Q: The target is a MarR family transcriptional regulator from Gudongella.

Target sequence: MDKDLMESLVRSPKLDVFSMPAEEVDKLFTQINEKMLKIYKFVLTYNDYMNTGHEYSDGVTMSMMEAHILTDICDNPNITVTMLADSWERSKSATSQTVRKLLSKGLIERKESEKSGKVFYLSHTEKGKRISDDHKRYDVLDTIKTLKVLNREMTVEEILTMFDSLDTYRTLLKQRSGK

Starting minibinder: MTLEEQLTAVILDFAPDELENMAFFLLLQFLDDDEDDDELYDEVEEYARATQDPDASPEERLEAARRLARLLVDRIGGSPEFREFVRRYAARIQ

Predicted complex (target, then binder):
């Protein structure tokens, strides 16, 4: 889909798709679908990337998602399953499954609140903190490499606009499903 | 007192901002990995919030607390460690 077609679509208040000839609908669908398919493939690829297992120190294997959740627990004392689920926009069940994996690997532990003895919260172990620090270094290095590769084809301004545009589109989709 | 009755008393003892978190930690600790589902977590959230609803009557809050206790006992009441947790906590509030 070229720039001229895009501008026409966003500016035209008169486009009656249901009255268009089938041949014109087919052509328009193909051009729109070319762009939408890129989003679909990116989402699937990024999700697979986040769920890929990586080996860390002490023989620990985790996905990127597990490592990010561990890091949130390390950096935010007293974080709850609900707060993690909201932060990552995941179900409480999926989040609980990840937390149980981190518990079973000895990376986090449950602690009682000193104030009341009635409240439990998640805290990192010493092992968990080391693994989280390793993840931060890996993620920073990986991100820098990614940005340099992207910058071969995109300006810095285009890369920054890409991140903002993704957030804008995410917000639209959340509003649409919340209705 | 039954386990459900003990747990109901424990549930009613929690501060408004602590009950939901405690209930999720009990599931986290005592629920088997293959028994998780979003419906269970949604019901726990619903009953915990109803127990602490400031606009509800005492009778409505008690009924919500009983429903939460029954749900937890039905799902994790077979765990000796869970039963010991409830017994110890109930003893502290006397």
């Amino acid at each position: 889909m070229d720039k001229d077609l895009m501008e026409s679509l966003v500016r035209s208040p008169k486009l009656d798709v249901f009255s268009m000839p089938a041949e014109e609908v087919d052509k328009l669908f193909t051009q729109i679908n070319e762009k939408m398919l890129k989003i679909y493939k990116f989402v699937l690829t990024y999700n697979d990337y986040m769920n890929t297992g990586h080996e860390y120190s002490d023989g620990v294997t985790m996905s990127m998602m597990e490592a990010h959740i561990l890091t949130d627990i390390c950096d935010n004392p007293n974080i709850t399953v609900t707060m993690l689920a909201d932060s990552w926009e995941r179900s409480k069940s999926a989040t609980s499954q990840t937390v149980r994996k981190l518990l079973s690997k000895g990376l986090i532990e449950r602690k009682e609140s000193e104030k009341s003895g009635k409240v439990f919260y998640l805290s990192h172990t010493e092992k968990g903190k080391r693994i989280s620090d390793d993840h931060k270094r890996y993620d920073v290095l990986d991100t820098i490499k990614t940005l340099k590769v992207l910058n071969r084809e995109m300006t810095v301004e285009e890369i920054l606009t890409m991140f903002d545009s993704l957030d804008t589109y995410r917000t639209l989709l959340k509003q649409r499903s919340g209705k | 007192m039954t386990l459900e009755e003990q747990l109901t008393a424990v549930i009613l003892d929690f501060a408004p901002d602590e009950l939901e978190n405690m209930a999720f930690f009990l599931l986290l600790q005592f629920l088997d990995d293959d028994e998780d589902d979003d419906e269970l977590y949604d019901e726990v959230e619903e009953y915990a919030r109803a127990t602490q609803d400031p606009d509800a009557s005492p009778e409505e809050r008690l009924e919500a607390a009983r429903r939460l206790a029954r749900l937890l006992v039905d799902r994790i009441g077979g765990s000796p460690e869970f039963r010991e947790f409830v017994r110890r906590y109930a003893a502290r509030i006397q």

A: Every structure and outcome here is a prediction, with no measured affinity behind it.

Q: What comes of changing the binder's F to R at position 14 and N to D at position 21?

A: The modelled interface improves, making this the working design. The starting binder has no reliable placement; now D21, in helix 2, hydrogen-bonds to target T80 and T82 and forms a salt bridge with K118. Binder loop residue R14 makes no lasting contact, which suggests D21 matters more, though neither replacement is tested alone.

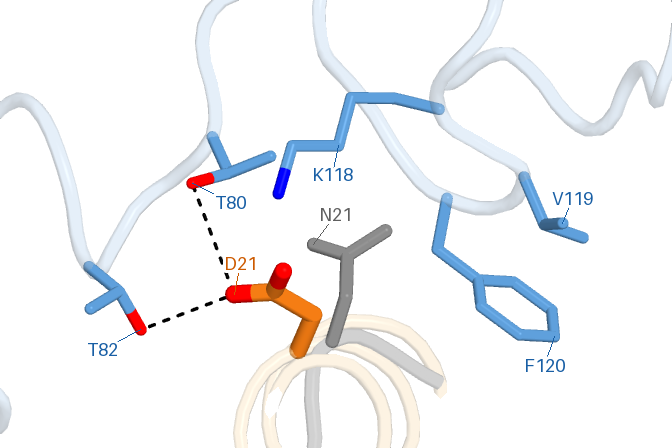
N to D at position 21 near target T80, T82 and K118, with the old side chain gray, the new orange and target residues blue. Here and below, any dashes link polar atoms that lie close in one sampled model; some don't hold up in repeat predictions, and the text doesn't count them.

Q: And M to A at position 22 with F to W at position 25?

A: The modelled interface deteriorates sharply. Both original helix 2 residues rest against target F120, and F25 also meets target R110 and K111. Alanine may be too small or tryptophan too bulky, but the variant cannot be placed reliably.

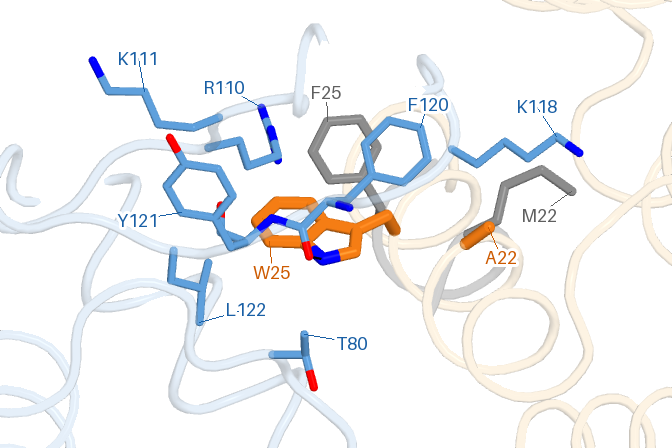
M to A at position 22 and F to W at position 25, near target R110, K111 and F120.

Q: What about M to F at position 22 and L to W at position 31?

A: This pair makes the modelled interface deteriorate. In the working design, M22 touches target F120 and loop residue L31 has a backbone hydrogen bond with target R100. The bulky rings may fit poorly, though their placement is uncertain.

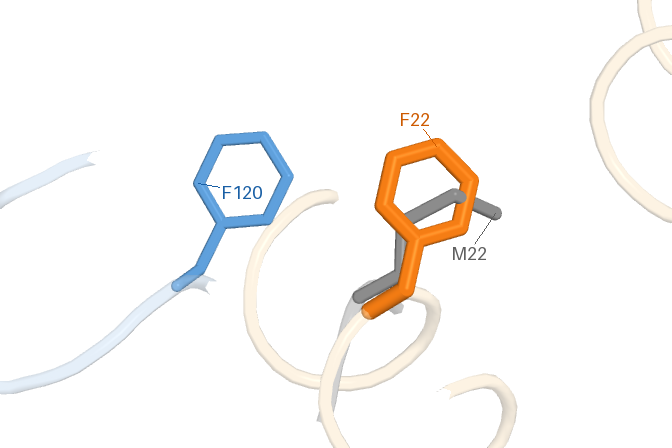
M to F at position 22 beside target F120.

Q: How do L to Y at position 27 and D to P at position 38 fare?

A: There is a large deterioration in the modelled interface. L27, in helix 2, only grazes target R100, while D38, in helix 3, hydrogen-bonds to target Q97. No dependable structure emerges to show which replacement does the harm.

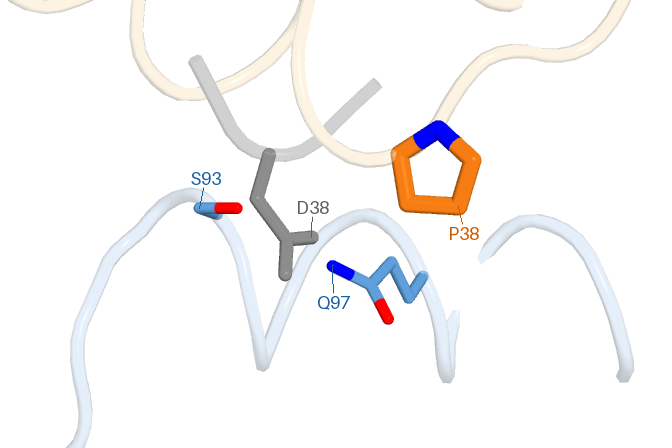
D to P at position 38 near target S93 and Q97.

Q: What happens with F to P at position 25 and L to D at position 31?

A: The modelled interface deteriorates, and the binder's position becomes uncertain. Proline removes the ring lying against target R110, K111 and F120, and may distort helix 2. Whether D31 keeps the backbone bond to target R100 is unknown.

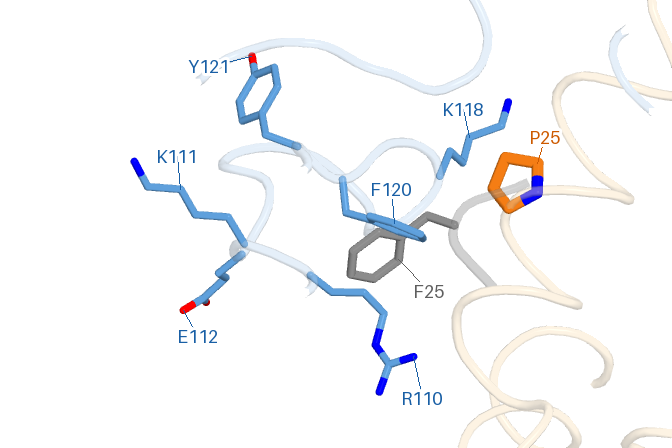
F to P at position 25 near target R110, K111 and F120.

Q: Suppose L to W at position 28 accompanies D to P at position 38?

A: The modelled interface improves greatly, and both replacements enter the working design. In helix 2, L28 already touches target V99, R100, L103 and R110. W28 keeps those neighbours, reaches target V81 and L122, and hydrogen-bonds to S96. Its broad ring and NH plausibly suit this largely nonpolar pocket with a polar edge.

P38 gives up the hydrogen bond to target Q97, and salt bridges from binder D21 and E45 to target K118 and K92 disappear. Tryptophan therefore seems the likelier source of the gain, although it is not isolated.

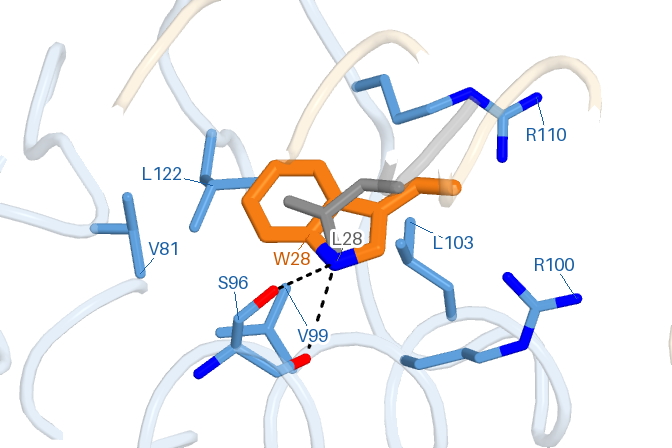
L to W at position 28 among target V81, S96, V99, L103 and L122.

Q: What follows from F to Y at position 25 and W to M at position 28?

A: The modelled interface deteriorates markedly. Y25 retains the ring contacts with target R110, E112 and F120 and adds a hydrogen bond to E112. M28, however, loses target V81, R100 and L122 and the hydrogen bonds to S96, so an underfilled pocket is the likelier cause.

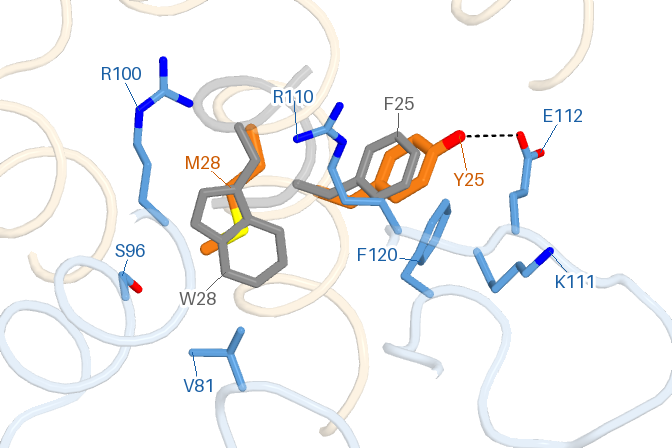
F to Y at position 25 and W to M at position 28, near target S96, R110, E112 and F120.

Q: And Y to N at position 41 with E to A at position 45?

A: Here the modelled interface deteriorates severely. From helix 3, Y41 lies against target S93, S96 and Q97 and hydrogen-bonds to R100, while binder E45 bonds to the backbone of target K92 and S93. Shorter side chains probably cannot reach, though no trustworthy structure confirms this.

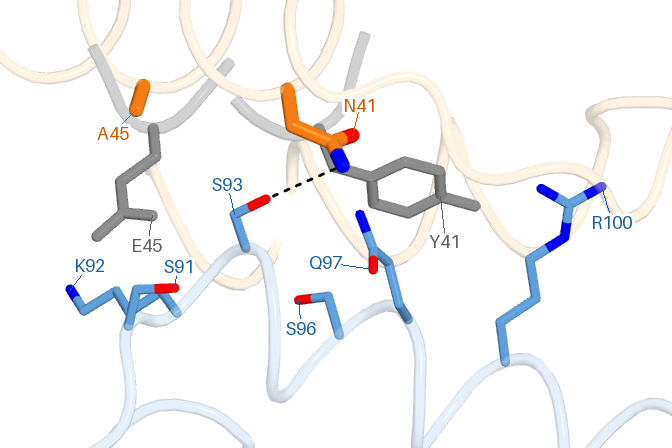
Y to N at position 41 and E to A at position 45, near target K92, S93 and R100.

Q: How about W to Q at position 28 and D to E at position 33?

A: A steep deterioration of the modelled interface follows. Q28 still hydrogen-bonds to target S96 but loses most of the pocket contacts, suggesting that polar bonds cannot substitute for the ring. In the binder's loop, D33 has a salt bridge with target R100, whereas the longer E33 only brushes target R100 and S104.

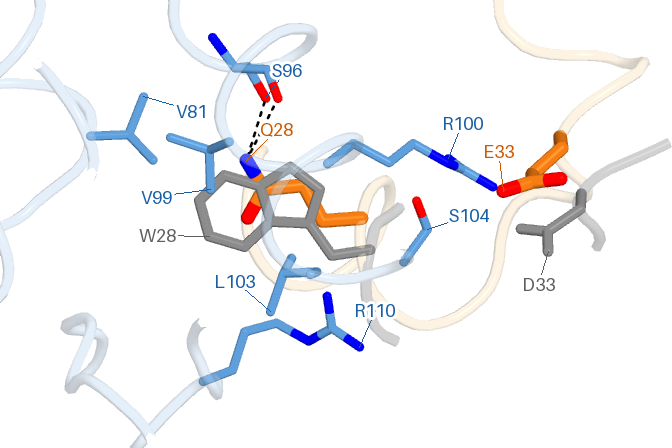
W to Q at position 28 and D to E at position 33, near target S96, R100 and L103.

Q: What do D to G at position 36 and Y to W at position 41 do?

A: They make the modelled interface deteriorate greatly, leaving no reliable placement. Glycine removes the charge that pairs loop residue D36 with target R100. Tryptophan lacks tyrosine's hydroxyl and may be too large beside target S93, S96 and Q97.

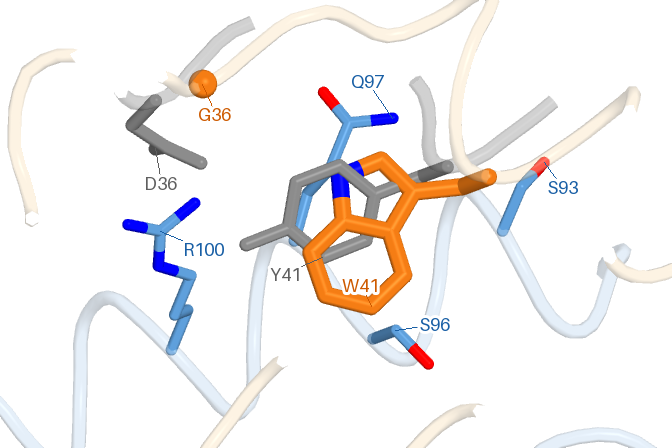
D to G at position 36 and Y to W at position 41, near target S93, S96, Q97 and R100.

Q: And E to D at position 20 with F to I at position 25?

A: The modelled interface deteriorates substantially. E20, in helix 2, forms a salt bridge with target K92, which aspartate may be too short to keep. Branched isoleucine may cover target R110, E112 and F120 less well than a flat ring. The new contacts are unresolved.

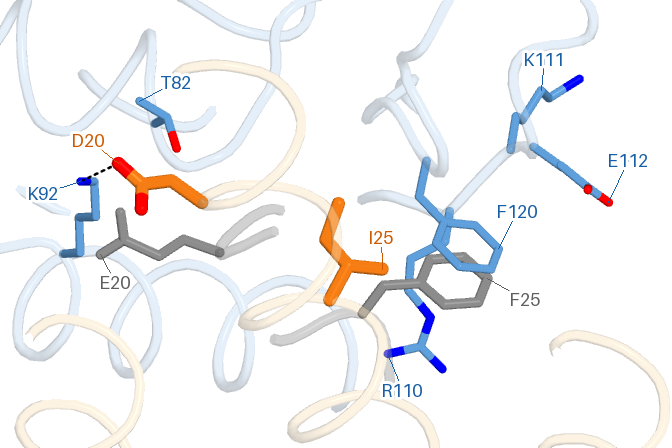
E to D at position 20 and F to I at position 25, near target K92, R110 and F120.

Q: What about Y to F at position 41 and D to Y at position 42?

A: With these, the modelled interface deteriorates. F41 keeps its neighbours but, lacking the hydroxyl, loses the hydrogen bond to target R100. Next along helix 3, D42 hydrogen-bonds to target S93, which Y42 hardly reaches. Binder L27, L31 and D33 also lose their bonds to target R100, and new bonds from binder D32 and E45 apparently do not compensate.

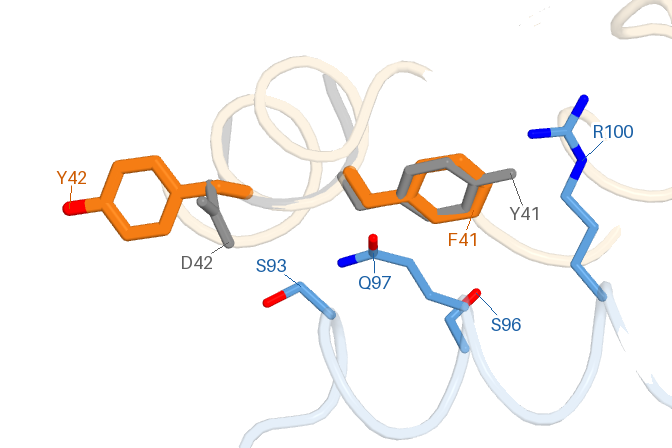
Y to F at position 41 and D to Y at position 42, near target S93, S96, Q97 and R100.

Q: How do D to E at position 21 and Q to S at position 29 turn out?

A: The modelled interface deteriorates strongly. Yet E21 still meets target T80 and T82 and adds a bond to the V81 backbone, and binder S29, in helix 2, keeps glutamine's hydrogen bond to target R110. Binder F24 shifts from target S93 and S96 to V81, and binder W28 loses one bond to target S96. The helix may be nudged, but the contacts do not fully explain so large a loss.

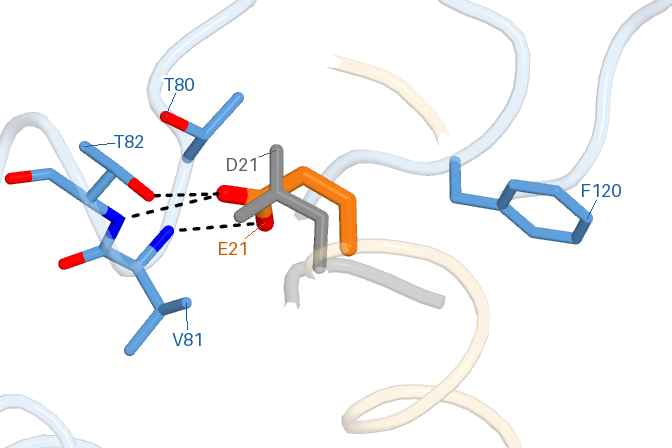
D to E at position 21 near target T80, V81 and T82.

Q: Suppose E to Y at position 18 comes with W to P at position 28?

A: The modelled interface deteriorates drastically, and no dependable complex emerges. E18, in helix 2, only skims target V119 and F120, so suspicion falls on proline, which would leave the tryptophan pocket largely empty and could kink the helix.

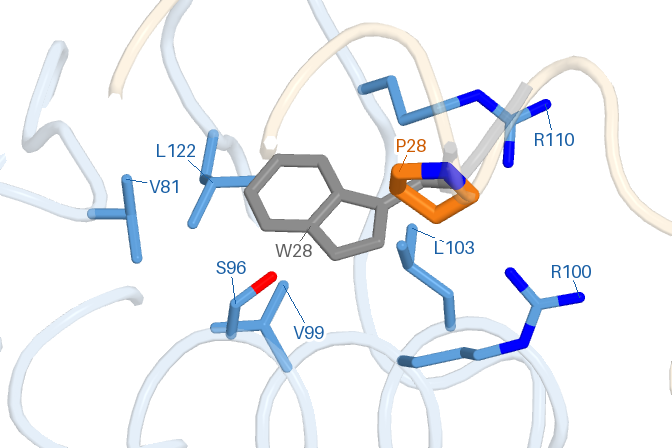
W to P at position 28, overlaid on the earlier design's pose, near target V81, S96, V99 and L103.

Q: And F to V at position 25 with L to M at position 31?

A: This design brings a large deterioration in the modelled interface. Valine is probably too small to span target R110, E112 and F120. Binder L31 leans on target R100 and bonds to it through the backbone; the structure is too uncertain to say whether methionine does likewise.

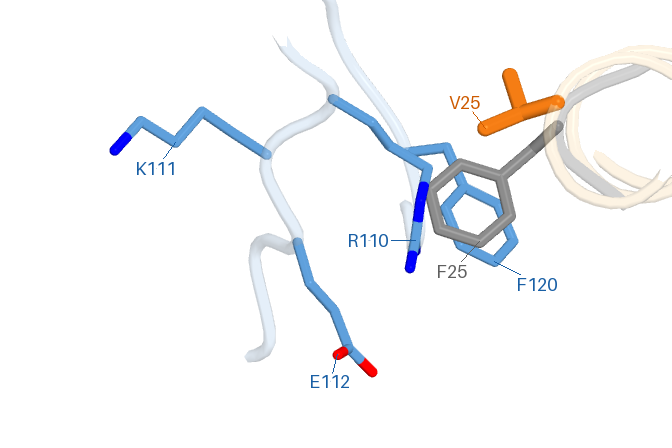
F to V at position 25 near target R110, E112 and F120.

Q: What comes of F to M at position 25 and D to H at position 36?

A: The modelled interface deteriorates heavily, with no reliable placement. Flexible methionine replaces the ring against target F120, and mostly neutral histidine replaces an acid paired with target R100. Either loss could be responsible.

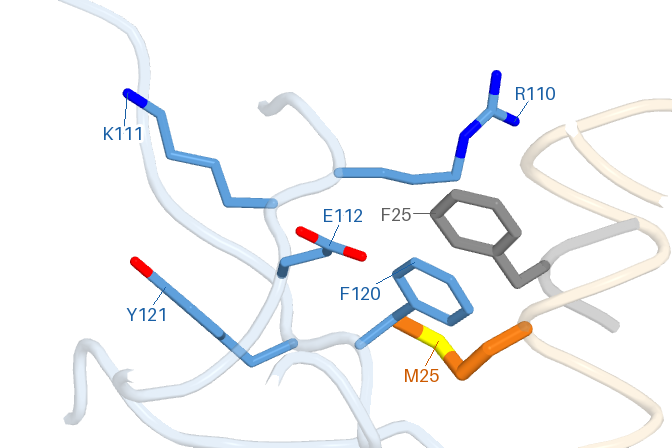
F to M at position 25 near target R110, E112 and F120.

Q: How about F to Y at position 25 and Q to T at position 29?

A: The modelled interface improves, and the working design takes both replacements. Y25 rests on target R110, E112 and F120 as phenylalanine does, and binder T29 keeps the contact and hydrogen bond with target R110, so the contacts do not explain the gain. The result does suggest that methionine at position 28 is the problem in the earlier Y25 design.

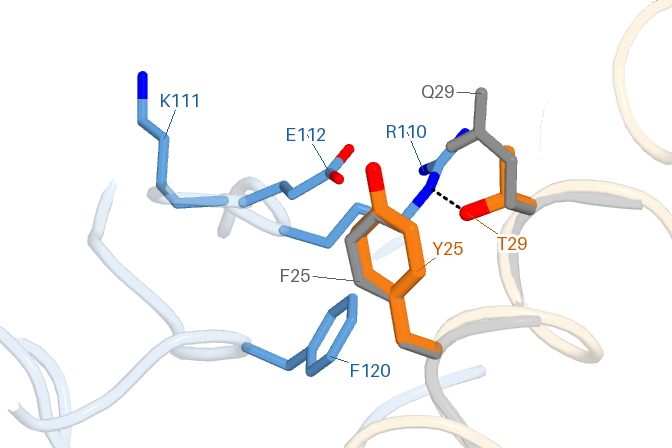
F to Y at position 25 and Q to T at position 29, near target R110, E112 and F120.

Q: Which design is best overall?

A: This working design, carrying R14, D21, Y25, W28, T29 and P38. Its interface is confidently predicted and greatly improved over the start.

Final sequence: MTLEEQLTAVILDRAPDELEDMAFYLLWTFLDDDEDDPELYDEVEEYARATQDPDASPEERLEAARRLARLLVDRIGGSPEFREFVRRYAARIQ

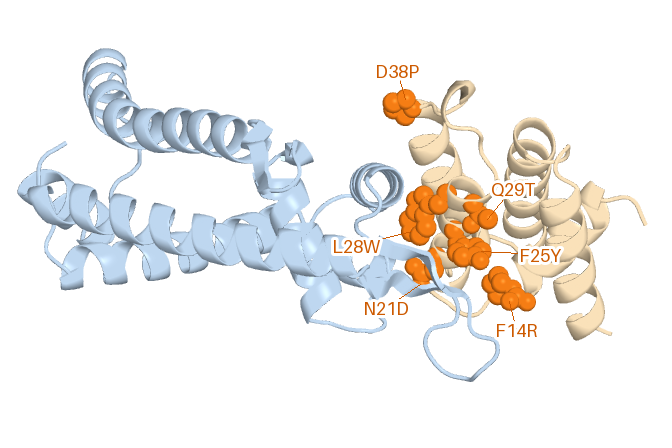
The final complex, with the target pale blue, the binder pale orange and side chains that differ from the start as orange spheres.

Q: What does this target want from a binder?

A: Along binder helix 2, the predictions favor tryptophan at 28, filling the pocket of target V81, V99, L103 and L122 while bonding to S96, and tyrosine or phenylalanine at 25 against target F120. Around these, they favor glutamate at 20 for target K92, aspartate at 21 for target T82, methionine at 22 for target F120 and threonine at 29 for target R110.

Beyond that helix, they favor surrounding target R100 with aspartates at 33 and 36 and tyrosine at 41, while binder D42 and E45 hydrogen-bond around target S93.

They disfavor smaller residues at 28, nonaromatic residues or tryptophan at 25, proline within helix 2, and removing the partners of target R100. Even changes in an acid's length accompany large losses. Since every design pairs two replacements, these preferences for single positions remain inferences.